Q: The target is a VapC family toxin from a type II toxin-antitoxin system of Chloroflexota: MSINWSKSVIKDKSIFVLDSYALLAFLENETGSQRVHELLDLAKIGKIQVSMSIVNLGEVLYITERERGLPITQKVLALIEELPITIEEATRDLVFGAAHIKARHAVSYADAFAAAQSILQKAILITGDTEFKSIEKEITIEWI

The starting design is a 63-residue minibinder: MKEATYYEELFEKHLEDGDSIFALQVLYNFMTKFGDDKDSETAEEIFDRFLKKLIKYFRREKR

The predicted pose of the binder on its target:
Amino acid sequence: MSINWSKSVIKDKSIFVLDSYALLAFLENETGSQRVHELLDLAKIGKIQVSMSIVNLGEVLYITERERGLPITQKVLALIEELPITIEEATRDLVFGAAHIKARHAVSYADAFAAAQSILQKAILITGDTEFKSIEKEITIEWI
Amino acid sequence: MKEATYYEELFEKHLEDGDSIFALQVLYNFMTKFGDDKDSETAEEIFDRFLKKLIKYFRREKR
């Protein structure tokens, strides 16, 4: 397996992972919204990278549909797609990493994806969901 | 819709100031407050107009 030199160079740039809690806090202007906004502004100008697993985006979508219906959800998705957030696909490595976390910790499967994503990218997870306290030894969390 | 006019003015101000992330948040809040109103035809027209303007703004930033 070849060493990926380009990944090593890119890691000088900080990467932040949002879970569904963090994105919803921003959209709804709840506690922690200002911090997520600051990260999005920095991502917009290329200073940092903000990522989100597609599984956690799906979580935002089904929560929104349940609360507000499908037509509003389609418009919300259109807004999210304009945000400077890299939506990360559910690769085999991500799925296997999430399964490994879920097997060892009492977190939801969706939360396991957020944690696995942060591990894979050596990123800081942005969340206010206290469920993540059980895995705080394995990941770096910035609490909002 | 006096409150809708407030959101429109706030959206335009933020976009003019280059605060596109704030402008997006304003549009989200407008939609979630007014989007399922029985008179939502006007709200939908406002949302679509603002969304088009926001998308055009983000495309200019990425170029």

How does it sit?

A: Its second helix lays Ile21, Leu24 and Tyr28 across a largely hydrophobic target surface that includes Phe26, Leu40, Val76 and Leu79. On its third helix, Asp48 and Glu61 form salt bridges with target Lys75 and Lys44. All structures and binding effects here are computed, not measured.

Q: Does L27H+D36E+F58S sacrifice binding strength?

A: Yes, predicted strength falls sharply. Binder His27 still meets target Leu79, and loop residue Glu36 only grazes the target, but Ser58 gives up phenylalanine's packing against target Glu82. Binder Tyr28 also leaves target Leu79. Lost packing may be responsible, though no substitution is isolated.

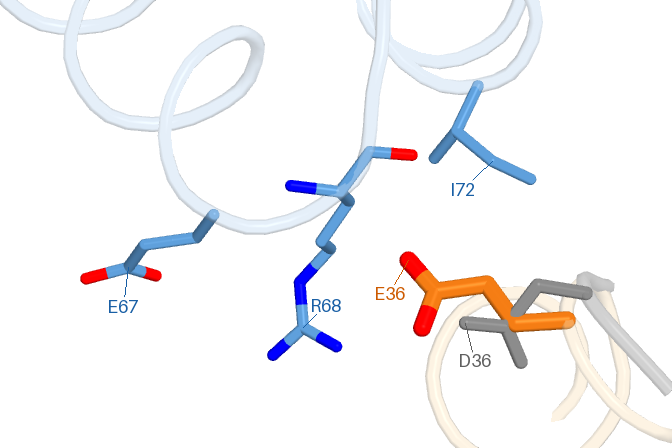
D36E near target Glu67, Arg68 and Ile72, with the old side chain gray, the new one orange and target residues blue. Dashes in these pictures mark polar contacts in a single prediction; the discussion ignores those that don't recur across predictions.

Q: True or false: with T32R, the binder no longer binds as well as the starting design.

A: False; it is predicted to bind about as well. Binder Thr32 rests against target Arg68. Arginine adds a salt bridge to target Glu28 but brings positive charge near Arg68, so the effects may cancel. Threonine stays.

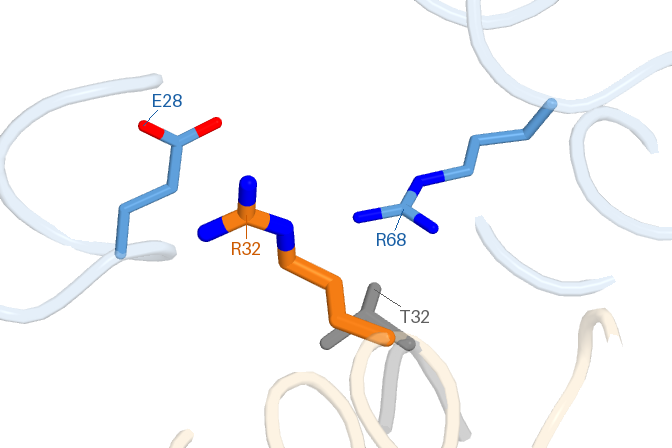
T32R with target Glu28 and Arg68.

Q: Is binding preserved in the F58M mutant?

A: Preserved and improved, by prediction. Both side chains lie against target Glu82 from the third helix, so the contacts don't explain the gain. This becomes the working design.

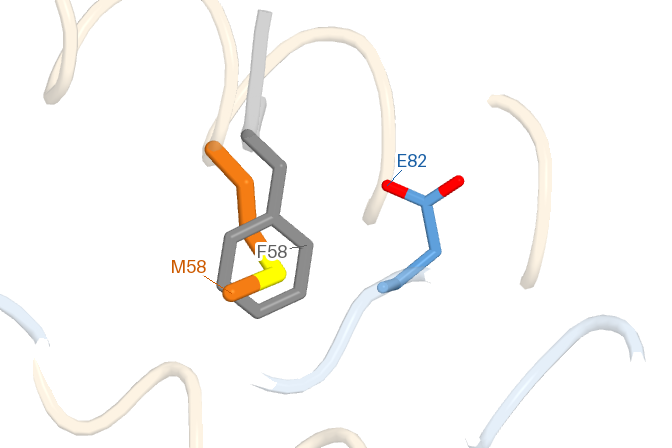
F58M beside target Glu82.

Q: How does Y6E look for binding?

A: Unremarkable, with modelled binding essentially unchanged. Neither residue at this first-helix position makes lasting contact with the target, and tyrosine stays.

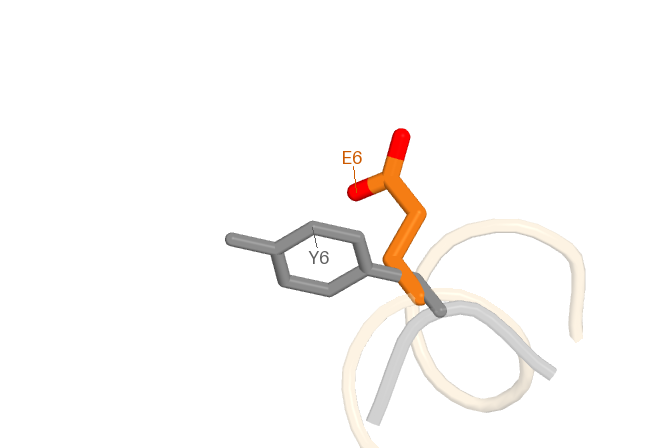
Y6E, with no target residue near enough to draw.

Q: Is I55Y an improvement over the working design?

A: No, it's a predicted step backward. Tyrosine keeps isoleucine's third-helix contact with target Glu82, while binder Tyr28 loses target Leu79 and binder Asn29 gains a hydrogen bond. The larger ring may shift the fit in this particular design.

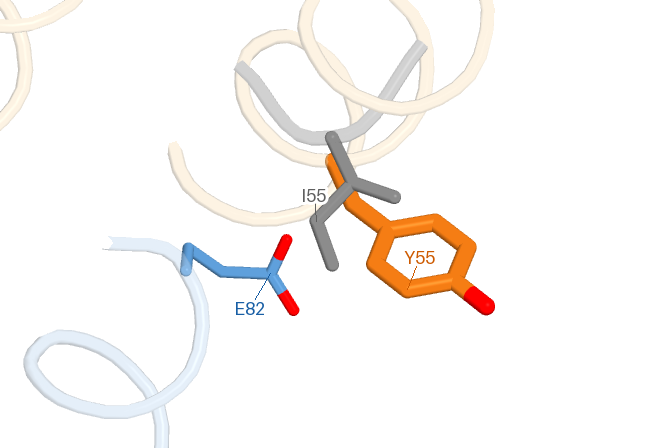
I55Y beside target Glu82.

Q: Does Y28D+D48Q sacrifice binding strength?

A: Yes, the predicted loss is large, and no reliable bound arrangement emerges. The substitutions remove a ring that sits against target Leu27, Val76 and Leu79, and the charge that pairs with target Lys75. Either could matter.

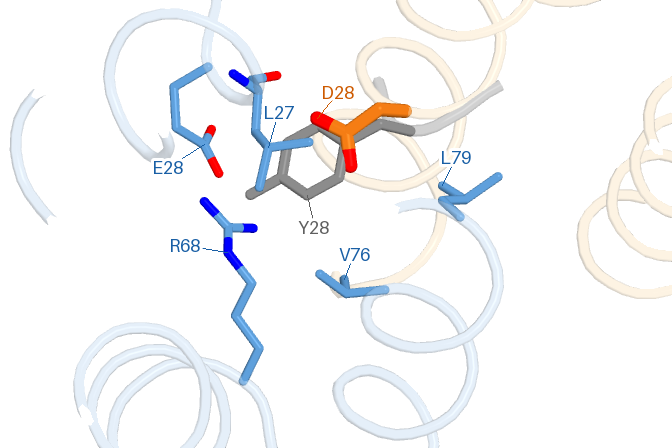
Y28D with target Leu27, Glu28, Arg68, Val76 and Leu79.

Q: True or false: with I21L+T32R+K38N, the binder no longer binds as well as the working design.

A: False; computed binding is comparable. Binder Leu21 trades target Phe26 and Pro84 for Asp41, keeping His37 and Leu40. Binder Arg32 again meets both an opposite and a like charge, and loop position 38 remains out of steady contact. The mutant is set aside.

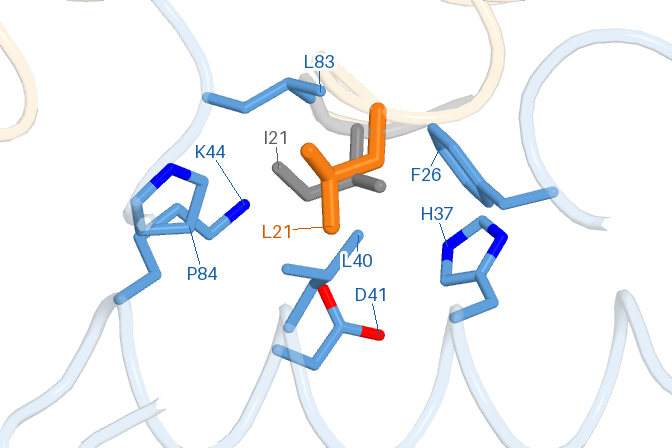
I21L among target Phe26, His37, Leu40, Asp41, Lys44, Leu83 and Pro84.

Q: Is binding preserved in I21L+L24W+G35I?

A: Yes, essentially preserved in the prediction. Binder Trp24 reaches beyond leucine's contacts to target Phe26, Leu27 and Ile80, and binder Ile35, ending the second helix, settles against target Ile72. The added contact brings no clear benefit, so the working design stands.

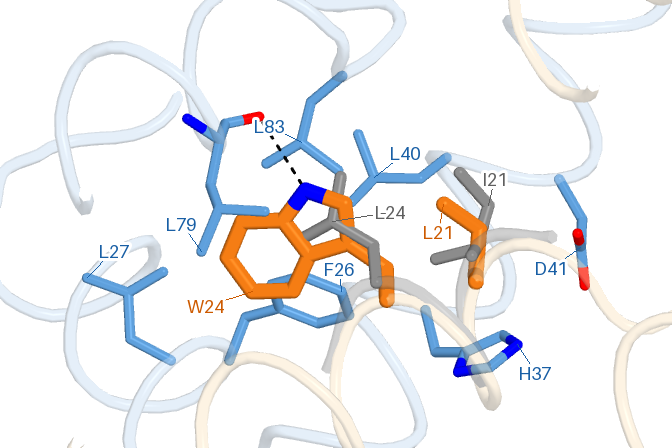
I21L+L24W with target Phe26, Leu27, His37, Leu40, Asp41, Leu79 and Leu83.

Q: How does L24Q+D48S+M58Y look?

A: Poor; predicted binding deteriorates greatly. Binder Gln24 puts a polar amide against target Leu79 and Leu83, Ser48 drops the bridge to target Lys75, and Tyr58 hardly reaches target Glu82. Binder Glu61 loses its bridge too. Any of these may contribute.

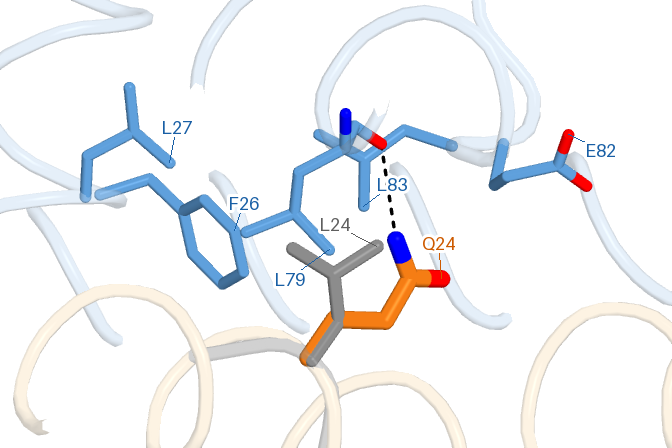
L24Q with target Phe26, Leu27, Leu79, Glu82 and Leu83.

Q: Is I21L+L51F+K62R an improvement over the working design?

A: Yes, a predicted improvement, and all three carry forward. In the third helix, binder Leu51 only brushes target Ala78 and Leu79, whereas phenylalanine packs against both and Glu82. Binder Arg62, unlike the lysine, hydrogen-bonds to that glutamate's backbone, and binder Arg59 gains a salt bridge to it. Since I21L also appears in neutral mutants, the other two seem likelier contributors, though neither is isolated.

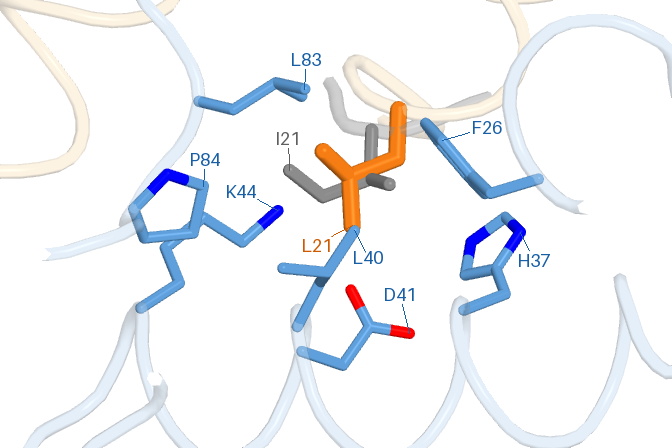
I21L with target Phe26, His37, Leu40, Asp41, Lys44, Leu83 and Pro84.

Q: Does F22D+M31I sacrifice binding strength?

A: No, predicted strength improves, and both second-helix substitutions are kept. Binder Asp22 largely loses phenylalanine's contact with target His37, while Ile31 keeps target Lys75 but loses Ile72. These reduced contacts don't explain the gain.

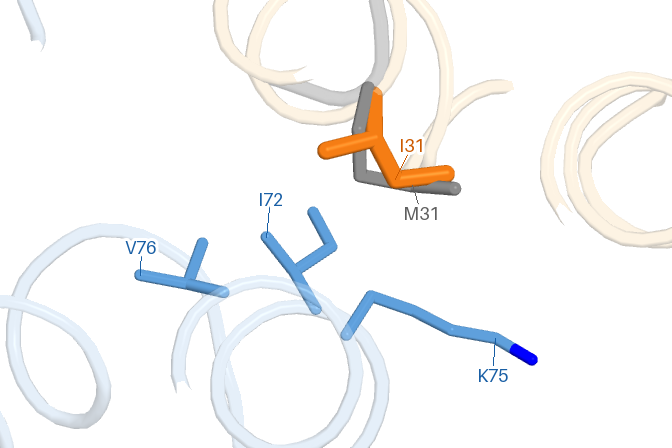
M31I with target Ile72, Lys75 and Val76.

Q: True or false: with R59K, the binder no longer binds as well as the working design.

A: False; it is expected to bind just as well. Binder Arg59, on the third helix, no longer has a stable target contact in this design, and lysine makes none either. Arginine stays.

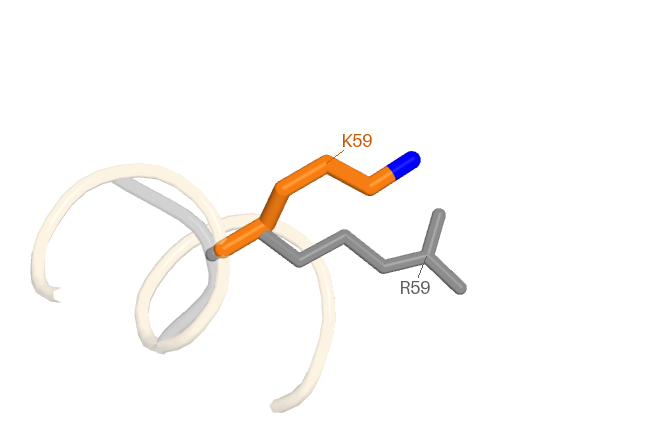
R59K, with no target residue near enough to draw.

Q: Is binding preserved in Y28W+F47Y?

A: No, predicted binding is reduced. Binder Trp28 reaches target Leu24 and Ile80 but loses the hydrogen bond to target Glu28. On the third helix, Tyr47 gains a hydrogen bond to the backbone of target Lys75 but leaves Leu79. The larger side chains may fit less well, though their effects can't be separated.

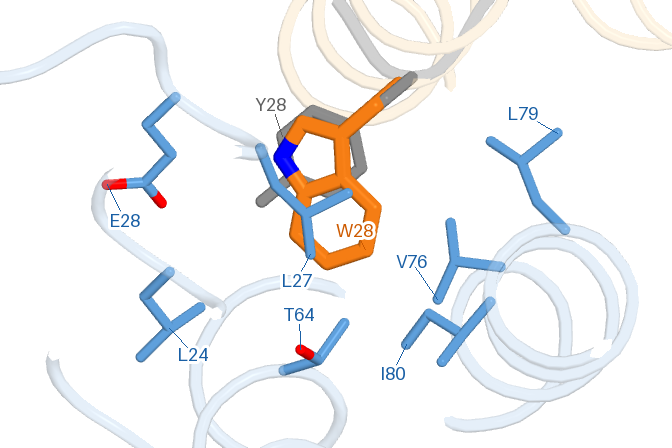
Y28W with target Leu24, Leu27, Glu28, Thr64, Val76, Leu79 and Ile80.

Q: How does D36N+K38N look?

A: Unremarkable, with computed binding about level. In the binder's loop, Asn36 keeps aspartate's contact with target Ile72 and adds a hydrogen bond to the backbone of target Arg68, while position 38 remains unengaged. Neither is kept.

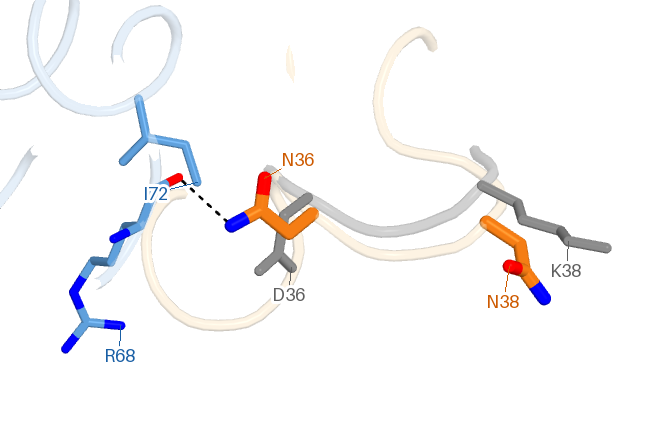
D36N+K38N with target Arg68 and Ile72.

Q: Is Y28M+I55Y an improvement over the working design?

A: No, it's predicted to be on par and isn't adopted. Binder Met28 keeps target Leu27 and Val76 without the hydrogen bond to Glu28, suggesting that bond is dispensable here. Binder Tyr55 now reaches target Ala78 and Leu79 as well as Glu82, so its earlier cost may depend on its neighbours.

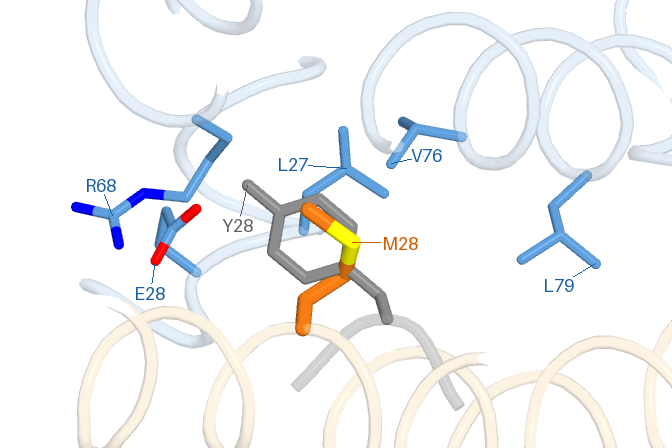
Y28M with target Leu27, Glu28, Arg68, Val76 and Leu79.

Q: Does Y28R+G35V+E61Y sacrifice binding strength?

A: Yes, predicted strength drops steeply, and the binder can't be placed with confidence. Its position 28 takes a charge where tyrosine meets hydrophobic residues, valine adds bulk near target Ile72, and binder Tyr61 cannot form the salt bridge to target Lys44. Each is a plausible cause.

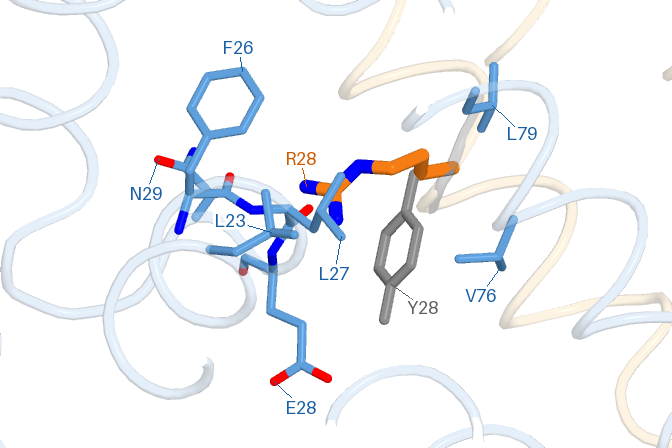
Y28R laid onto the working design's pose, with target Leu23, Phe26, Leu27, Glu28, Asn29, Val76 and Leu79.

Q: Which design comes out best overall?

A: The one carrying I21L+F22D+M31I+L51F+F58M+K62R, which has a confidently modelled interface and is predicted to bind far better than the start: MKEATYYEELFEKHLEDGDSLDALQVLYNFITKFGDDKDSETAEEIFDRFFKKLIKYMRRERR

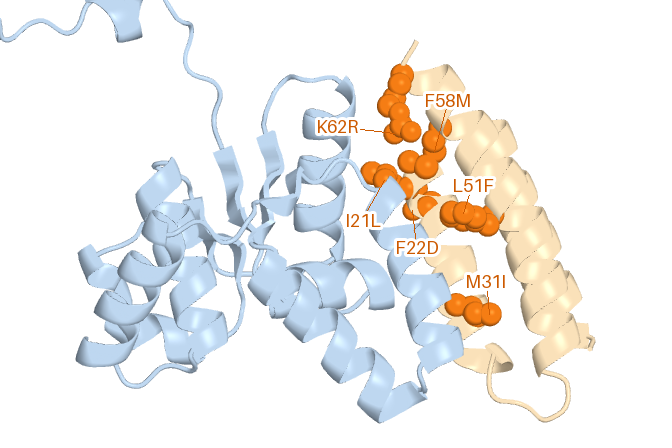
The final complex, with the target pale blue, the binder pale orange and side chains that differ from the start as orange spheres.

Q: What does this target want from a binder?

A: The predictions favor a hydrophobic core around target Leu79, supplied by binder Leu24, Leu27, Phe47 and Phe51. Binder Tyr28 covers target Leu27 and Val76, where methionine also seems tolerable, and binder Leu21 covers target His37 and Leu40. Beside target Glu82, methionine is favored over phenylalanine at binder position 58, the only gain traced to a single substitution.

Around that core, the favored design offers polar partners: binder Gln25 hydrogen-bonds to target Ser33 and the Phe26 backbone, while binder Asp48, Glu61 and Arg62 pair with target Lys75, Lys44 and Glu82.

The predictions argue against a charge at binder position 28, polar replacements in the core, and removing the bridges to the target's lysines, although those warnings all come from combined substitutions. Extra bulk or another hydrogen bond does not reliably improve predicted binding.